A nanobody against a carboxypeptidase regulatory-like domain

The nanobody covered a face of β-strands and adjoining loops, where small hydrophobic and polar side chains lay among charged ones. The target was a carboxypeptidase regulatory-like domain-containing protein from Pirellulales. All structures and changes in binding were computed, and none was checked by experiment.

Target sequence: MFAYQLRSSLLLAILACCLLGCGDGRPTRVPISGKITVDGQPLKFGVIVFKPATGRASSGRLDADGRYVLSTYDRGDGAIAGDYTVTISGNEQLSETSHRWHAPKKYSDPTASGLTATVESPRDDLNFELTWDGGKPFVEKF

Starting nanobody: QVQLQESGGGLVQPGGSLRLSCAASGTDLSIYKPGWYRQAPGKERELVASIDQFGDIKYAESVEGRFTISRDNVKNTLYLQMNSLKPEDTAMYYCRDGYTGSWGQGTQVTVSS

The predicted pose of the binder on its target:
Amino acid sequence: MFAYQLRSSLLLAILACCLLGCGDGRPTRVPISGKITVDGQPLKFGVIVFKPATGRASSGRLDADGRYVLSTYDRGDGAIAGDYTVTISGNEQLSETSHRWHAPKKYSDPTASGLTATVESPRDDLNFELTWDGGKPFVEKF
Amino acid sequence: QVQLQESGGGLVQPGGSLRLSCAASGTDLSIYKPGWYRQAPGKERELVASIDQFGDIKYAESVEGRFTISRDNVKNTLYLQMNSLKPEDTAMYYCRDGYTGSWGQGTQVTVSS
Repeated sequence: MFAYQLRSSLLLAILACCLLGCGDGRPTRVPISGKITVDGQPLKFGVIVFKPATGRASSGRLDADGRYVLSTYDRGDGAIAGDYTVTISGNEQLSETSHRWHAPKKYSDPTASGLTATVESPRDDLNFELTWDGGKPFVEKF
Repeated sequence: QVQLQESGGGLVQPGGSLRLSCAASGTDLSIYKPGWYRQAPGKERELVASIDQFGDIKYAESVEGRFTISRDNVKNTLYLQMNSLKPEDTAMYYCRDGYTGSWGQGTQVTVSS
């Protein structure tokens, strides 16, 4: 009798704590992932950034399939709901003094990228289709 | 345009300390893991330390416990505190922005008696 009541009360207390915001003390993140292509081909190198007007940006590294998963505070936790300017830096380190751009550099410039996104609910299909507009991958030395 | 300007290098005796700074413009060092790299004469450039957007830090084994990387996001500046310096730490030290892949011009650190 008392063991059932104690266990039930403990379970209700744990559930109530979780339901009453037993999070990490940070704004709620929405899971976000997607695929990036350049002229229809997966972009396998670089970083995507979701930059809000104010507050903390979210970012993700591109994988070998051209996919990204956003992180804000913890790996893979997504982004806070809102509107974003999006930039994509599609470079690959070749040596200490060179890298290859697998996407136009304009997409890495927040004033020239032309990319935006709105985060409202979980998505695994927040994709970006980039274009060279007649250009091609190139090596930049420094 | 992205610019990374290193400073704080110099000549120091073994066991001494230096603090390197990297001031950035045209990029934001808080976005994706900036780092310090070094290149000794005749050697390949190597990672010394990096700090990612979560604050997770990676050090080269040869410097762990002696060097401390840090970042001031308000000043957009990356630091490397180098303690207990050894002759094998002699190198050109470079700041790198992991987001753009850009490099600074470097600052020379020379450790000799």

Residues are numbered sequentially along each chain, without an antibody numbering scheme.

1. Under Y32P and D52F, the interface was predicted to become far weaker. Binder Y32, in CDR1, had packed against target V47 and hydrogen-bonded to R61, while D52, in CDR2, had formed a salt bridge with target R75. Proline and phenylalanine could supply neither polar interaction, a plausible cost, although the variant had no reliable pose to inspect.

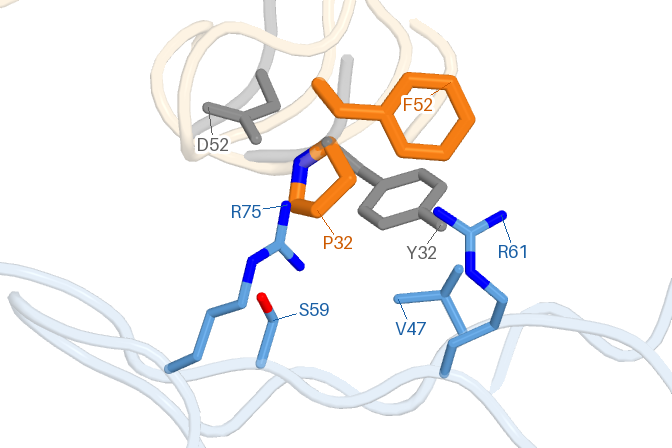
Y32P and D52F near target V47, R61 and R75, with old side chains gray, new ones orange and target residues blue. Dashes in these pictures mark polar contacts in a single prediction; the text counts only contacts that most of the models share.

2. The D56N, Y99L variant lost predicted affinity and found no convincing pose. Asparagine removed the charge that had paired CDR2 residue 56 with target R75. In CDR3, leucine replaced a tyrosine that had lain on target V47, V49 and S89 and hydrogen-bonded to T87. Either loss could have mattered.

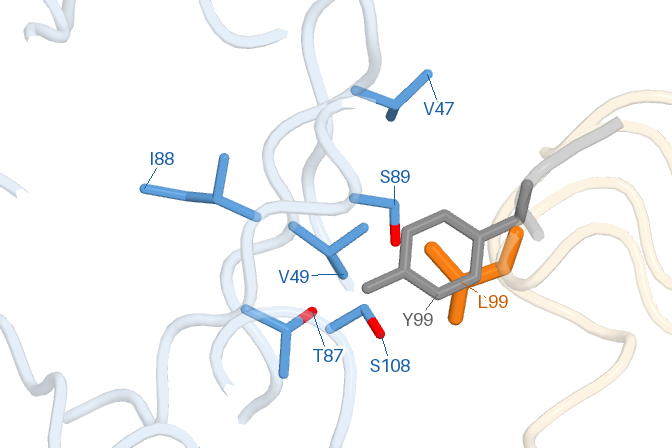
Y99L beside target V47, V49, T87 and S89.

3. The D56L, G101N variant was predicted to bind less favorably than the best design so far, still the starting nanobody. Leucine again gave up the salt bridge to target R75, while asparagine added a side chain where CDR3 had only grazed target N91, H99 and F142. With the pose uncertain, I could not separate their effects.

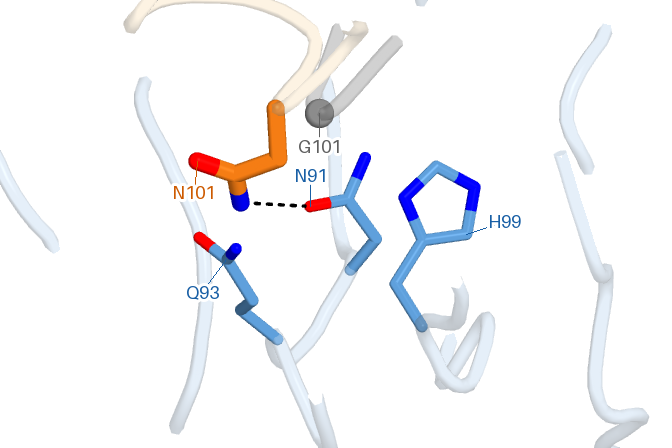
G101N near target N91, Q93 and H99.

4. The swaps Y32F, K33R and D52Y compromised predicted affinity. Phenylalanine lacked the hydroxyl for bonding to target R61, arginine kept a positive charge near that same residue, and tyrosine removed an acidic partner of target R75. These were possible liabilities, but no dependable pose emerged.

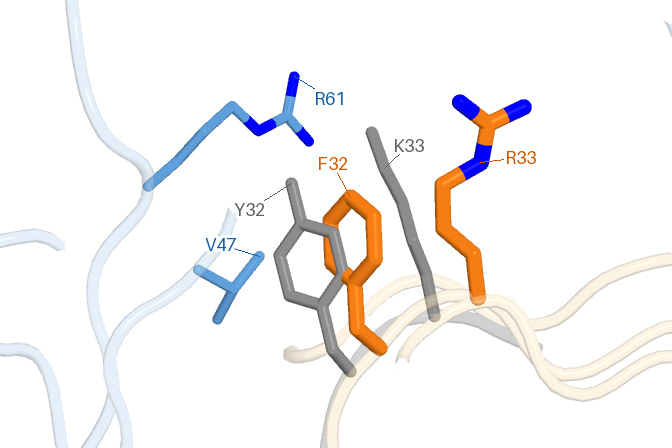
Y32F and K33R beside target V47 and R61.

5. With Q53I and G101N, the modelled interface became weaker. Binder Q53, in CDR2, had hydrogen-bonded to target S59 and, through its backbone, to R56. Isoleucine could offer no side-chain hydrogen bond, but the placement was too uncertain to show what either new residue did.

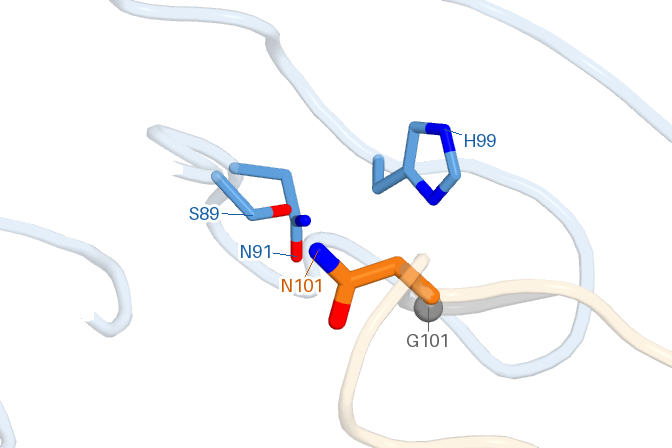
G101N near target S89, N91 and H99, with the variant laid onto the earlier design's pose.

6. The I31F, Y32H variant lost a great deal of predicted affinity. These CDR1 positions had rested on target V49 and V47, respectively. A bulkier residue next to a more polar ring may have fitted the valines poorly, though there was no trustworthy pose to confirm it.

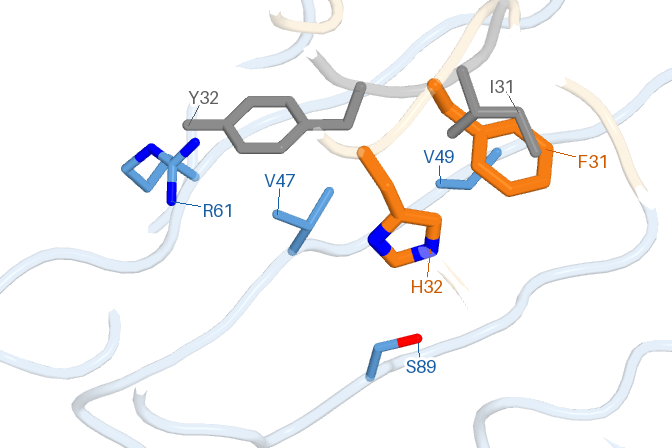
I31F and Y32H near target V47, V49 and R61.

7. In simulations, the I31D, Q53F variant was predicted to bind far more favorably and became the best design so far. Binder D31 still packed on target V49 and added a salt bridge to K51. F53 traded the hydrogen bond to target S59 for packing across R56, A57, S58, S59 and T72, keeping the backbone bond to R56. Binder Y99 also gained bonds to the backbone of target T87 and I88, and contact with S108. Charge pairing and broader packing probably helped, though their shares were unresolved.

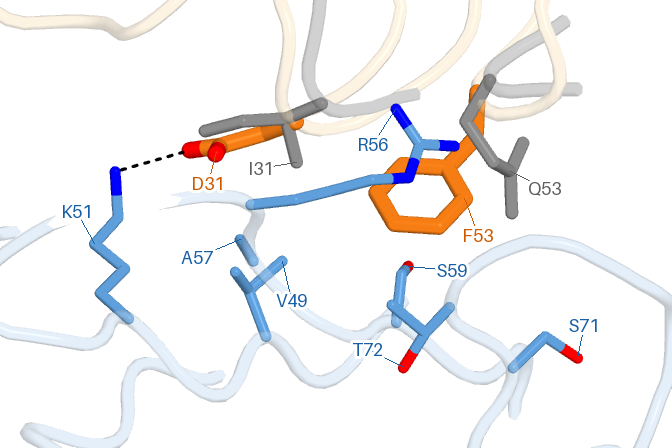
Q53F and I31D among target V49, K51, R56, A57, S59 and T72.

8. The swaps F53D and Y99N severely compromised predicted affinity, leaving no reliable pose. Small polar side chains replaced both the ring lying on target R56 through S59 and the ring covering V47 and V49. I suspected that too much packing surface had gone.

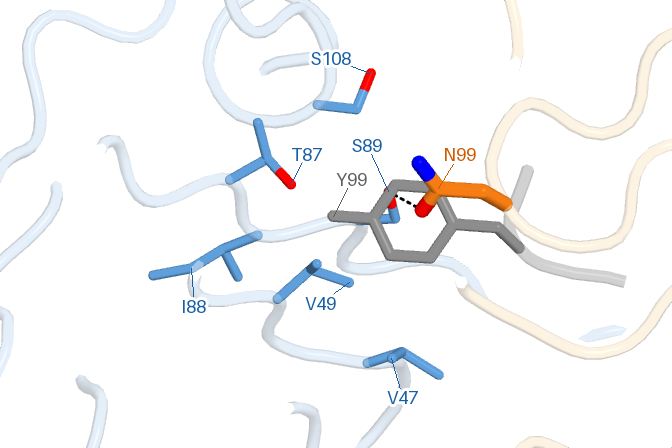
Y99N beside target V47, V49, S89 and S108.

9. Under Y99F, T100D and G101N, the interface was predicted to become far weaker. Binder position 99 kept its ring but lost its hydroxyl. T100, which had only brushed target S89, N91, H99, W101 and S108, became charged, and its neighbor grew a side chain. No credible pose showed which change was responsible.

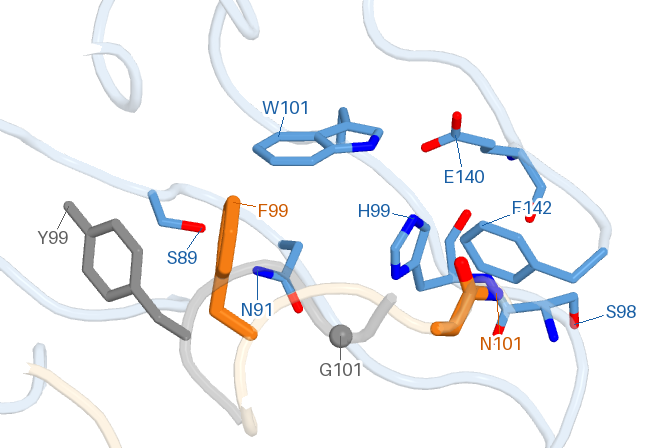
Y99F and G101N near target S89, H99, E140 and F142, with the variant laid onto the earlier design's pose.

10. The D31E, Y32E variant lost much of its predicted affinity and had no settled pose. Glutamate lengthened the acid paired with target K51, and another glutamate replaced the ring on target V47. A charge against that valine seemed unsuitable, although altered salt-bridge geometry could also have contributed.

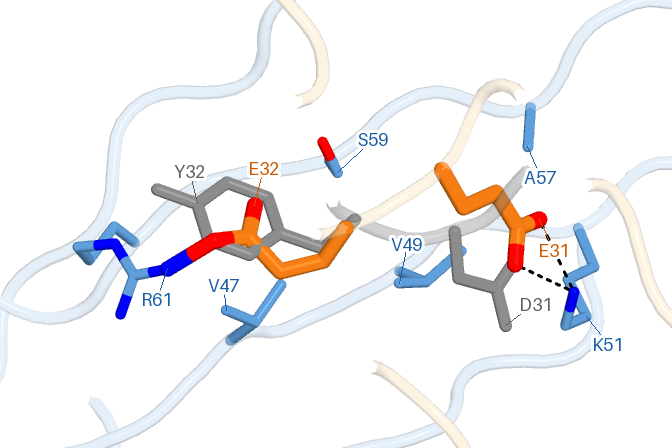
D31E and Y32E near target V47, V49, K51 and R61.

11. The D28E, R96T variant was computed to bind less favorably than the best design so far. Binder D28, in CDR1, had paired with target K51, and R96, in CDR3, had hydrogen-bonded to target Q93. Neither replacement held a steady contact. The pose shifted, loosening CDR1 from the valines while framework Y37 reached target F142 and E44 paired with K141. Those new contacts apparently did not compensate.

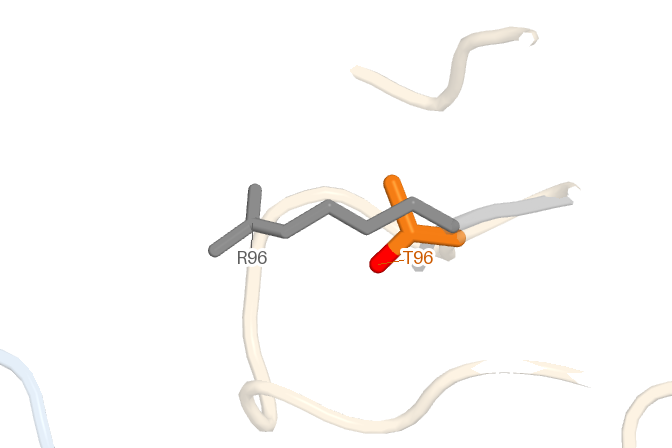
R96T, with the old binder laid onto the new pose and no target residue close enough to draw.

12. The swaps Y99F and G101N boosted predicted affinity and were carried forward. Binder F99 gave up the hydroxyl's hydrogen bonds but packed on target V47, V49, T87, I88, S89 and S108, keeping a backbone bond to S89. Where glycine had hardly reached, N101 hydrogen-bonded to target H99 and E140 and packed on H99, W101 and F142. Round 9 differed only by T100D, so that aspartate accounted for its loss, perhaps through the cost of burying a charge.

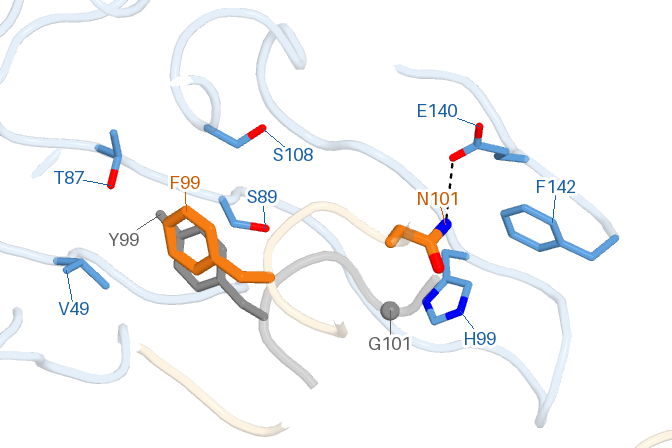
Y99F and G101N among target V49, T87, S89, H99, E140 and F142.

13. With F53L and N101V, the modelled interface became far weaker. Leucine merely grazed target S59, where phenylalanine had covered a broad patch. Valine still packed on target H99, W101 and F142, but lost the hydrogen bonds to H99 and E140. Hydrophobicity alone appeared insufficient to replace this combination of ring and amide.

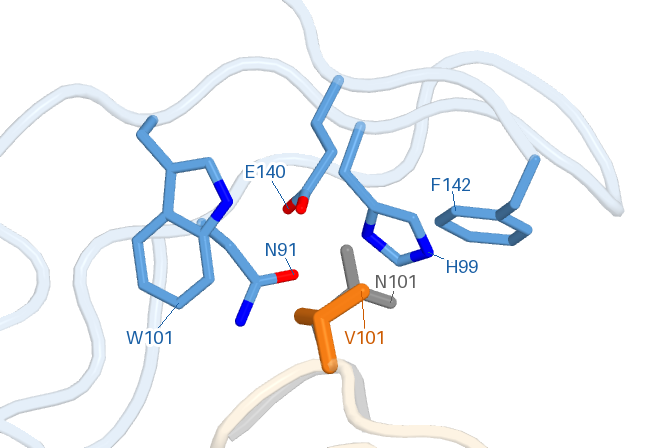
N101V beside target H99, W101, E140 and F142.

14. The P34V, G55E, G98F variant gained predicted affinity and became the best design so far. Binder positions 34 (CDR1) and 55 (CDR2) had no steady target contact before or after, and 98 (CDR3) simply kept its backbone bond to target N91. Elsewhere, binder Y32 moved from target V47 to V49, D31 shifted its packing from V49 to K51, and R96 regained its bond to Q93. The new side chains' contacts did not explain the gain, which may have come from loop shape.

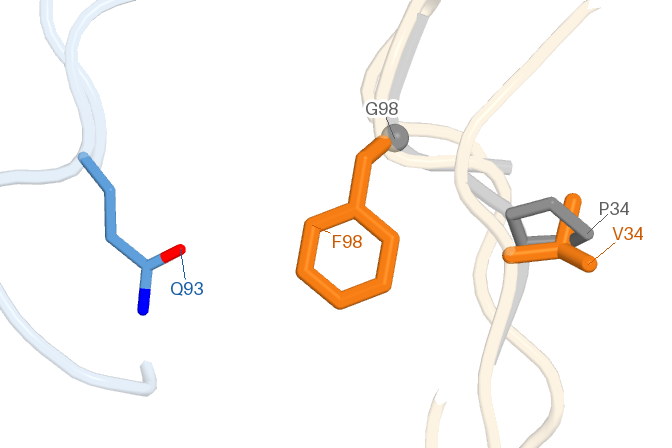
G98F and P34V, with target Q93 drawn.

15. In simulations, the D31F, D52N, F54Y variant was predicted to bind far less favorably than the best design so far. It removed the salt bridge to target K51, neutralized an aspartate now only skimming target R75, and added a hydroxyl to the CDR2 ring packed on S71 and R75. The lost salt bridge was an obvious suspect, but the pose was unreliable.

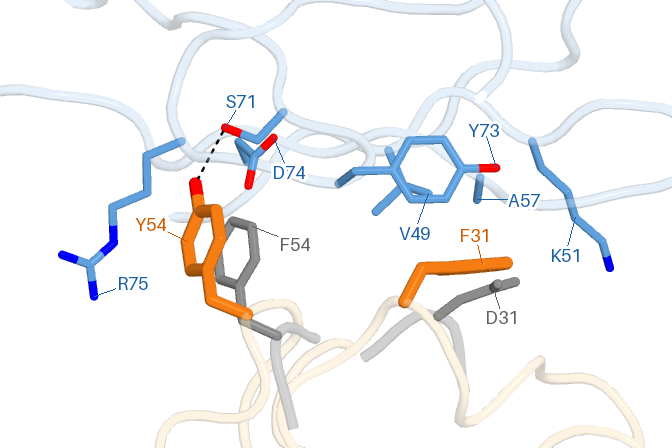
F54Y and D31F near target K51, S71 and R75.

16. The swaps Y32F and D52E sharply compromised predicted affinity. Binder F32 packed on target V47 and R61 instead of V49, and E52 formed a salt bridge with R61, whereas D52 had lain near R75. Meanwhile, binder F53 lost its packing and backbone bond to target R56, and D31 its packing on K51. The new charge pair seemed to come at the expense of established contacts.

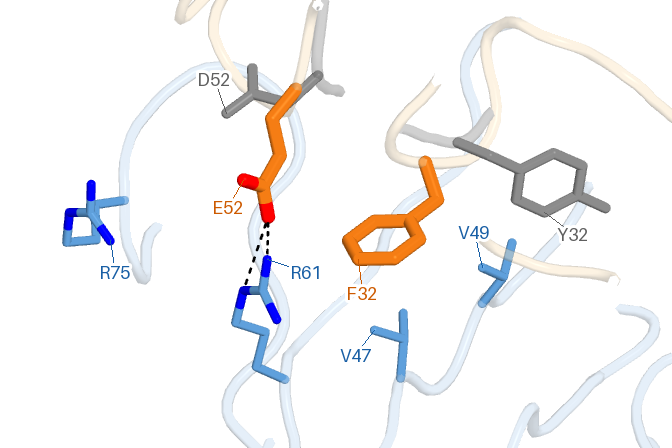
Y32F and D52E among target V47, V49, R61 and R75.

17. Under F54Q and F99I, the interface was predicted to become far weaker, with no convincing pose. Glutamine replaced the ring on target S71 and R75, and isoleucine the ring spanning V47, V49 and their neighbors. Neither offered a flat aromatic face, which probably reduced packing.

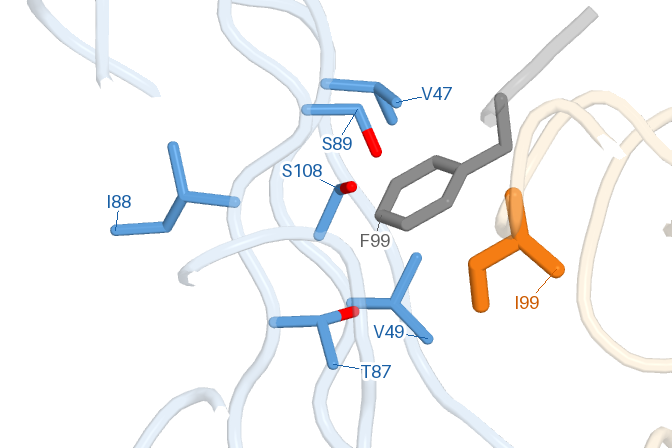
F99I beside target V47, V49, T87 and S89.

The best design overall came from round 14 and carried I31D, P34V, Q53F, G55E, G98F, Y99F and G101N. It was predicted to bind far more favorably than the start, with a confidently modelled interface.

Final nanobody: QVQLQESGGGLVQPGGSLRLSCAASGTDLSDYKVGWYRQAPGKERELVASIDFFEDIKYAESVEGRFTISRDNVKNTLYLQMNSLKPEDTAMYYCRDFFTNSWGQGTQVTVSS

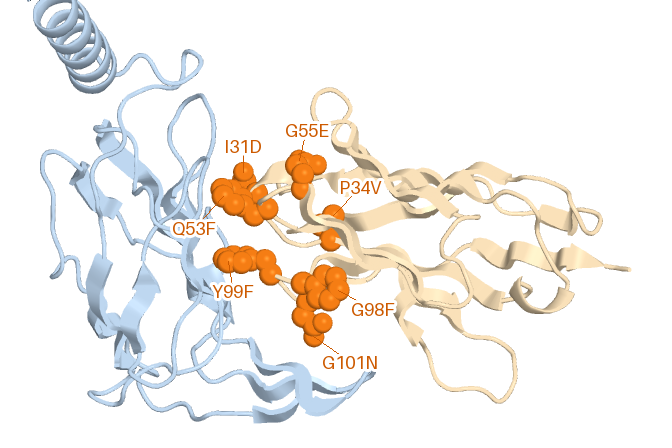
The whole final complex, with the target pale blue, the binder pale orange and side chains that differ from the start as orange spheres.

For this target, the predictions favored aromatic rings at binder 53, on the target's R56 to S59 stretch, at 54, on S71 and R75, and at 99, over V47 and V49, with Y32 alongside. They favored aspartates at binder 28 and 31 for target K51, and at 56 for R75. In CDR3, they favored R96 reaching target Q93 and H99, and an amide at 101 bonding to H99 and E140. The clearest thing to avoid was aspartate at binder 100. Variants that replaced those rings with aliphatic or small polar residues, or altered Y32 or D52, also fared poorly, though always with other swaps present.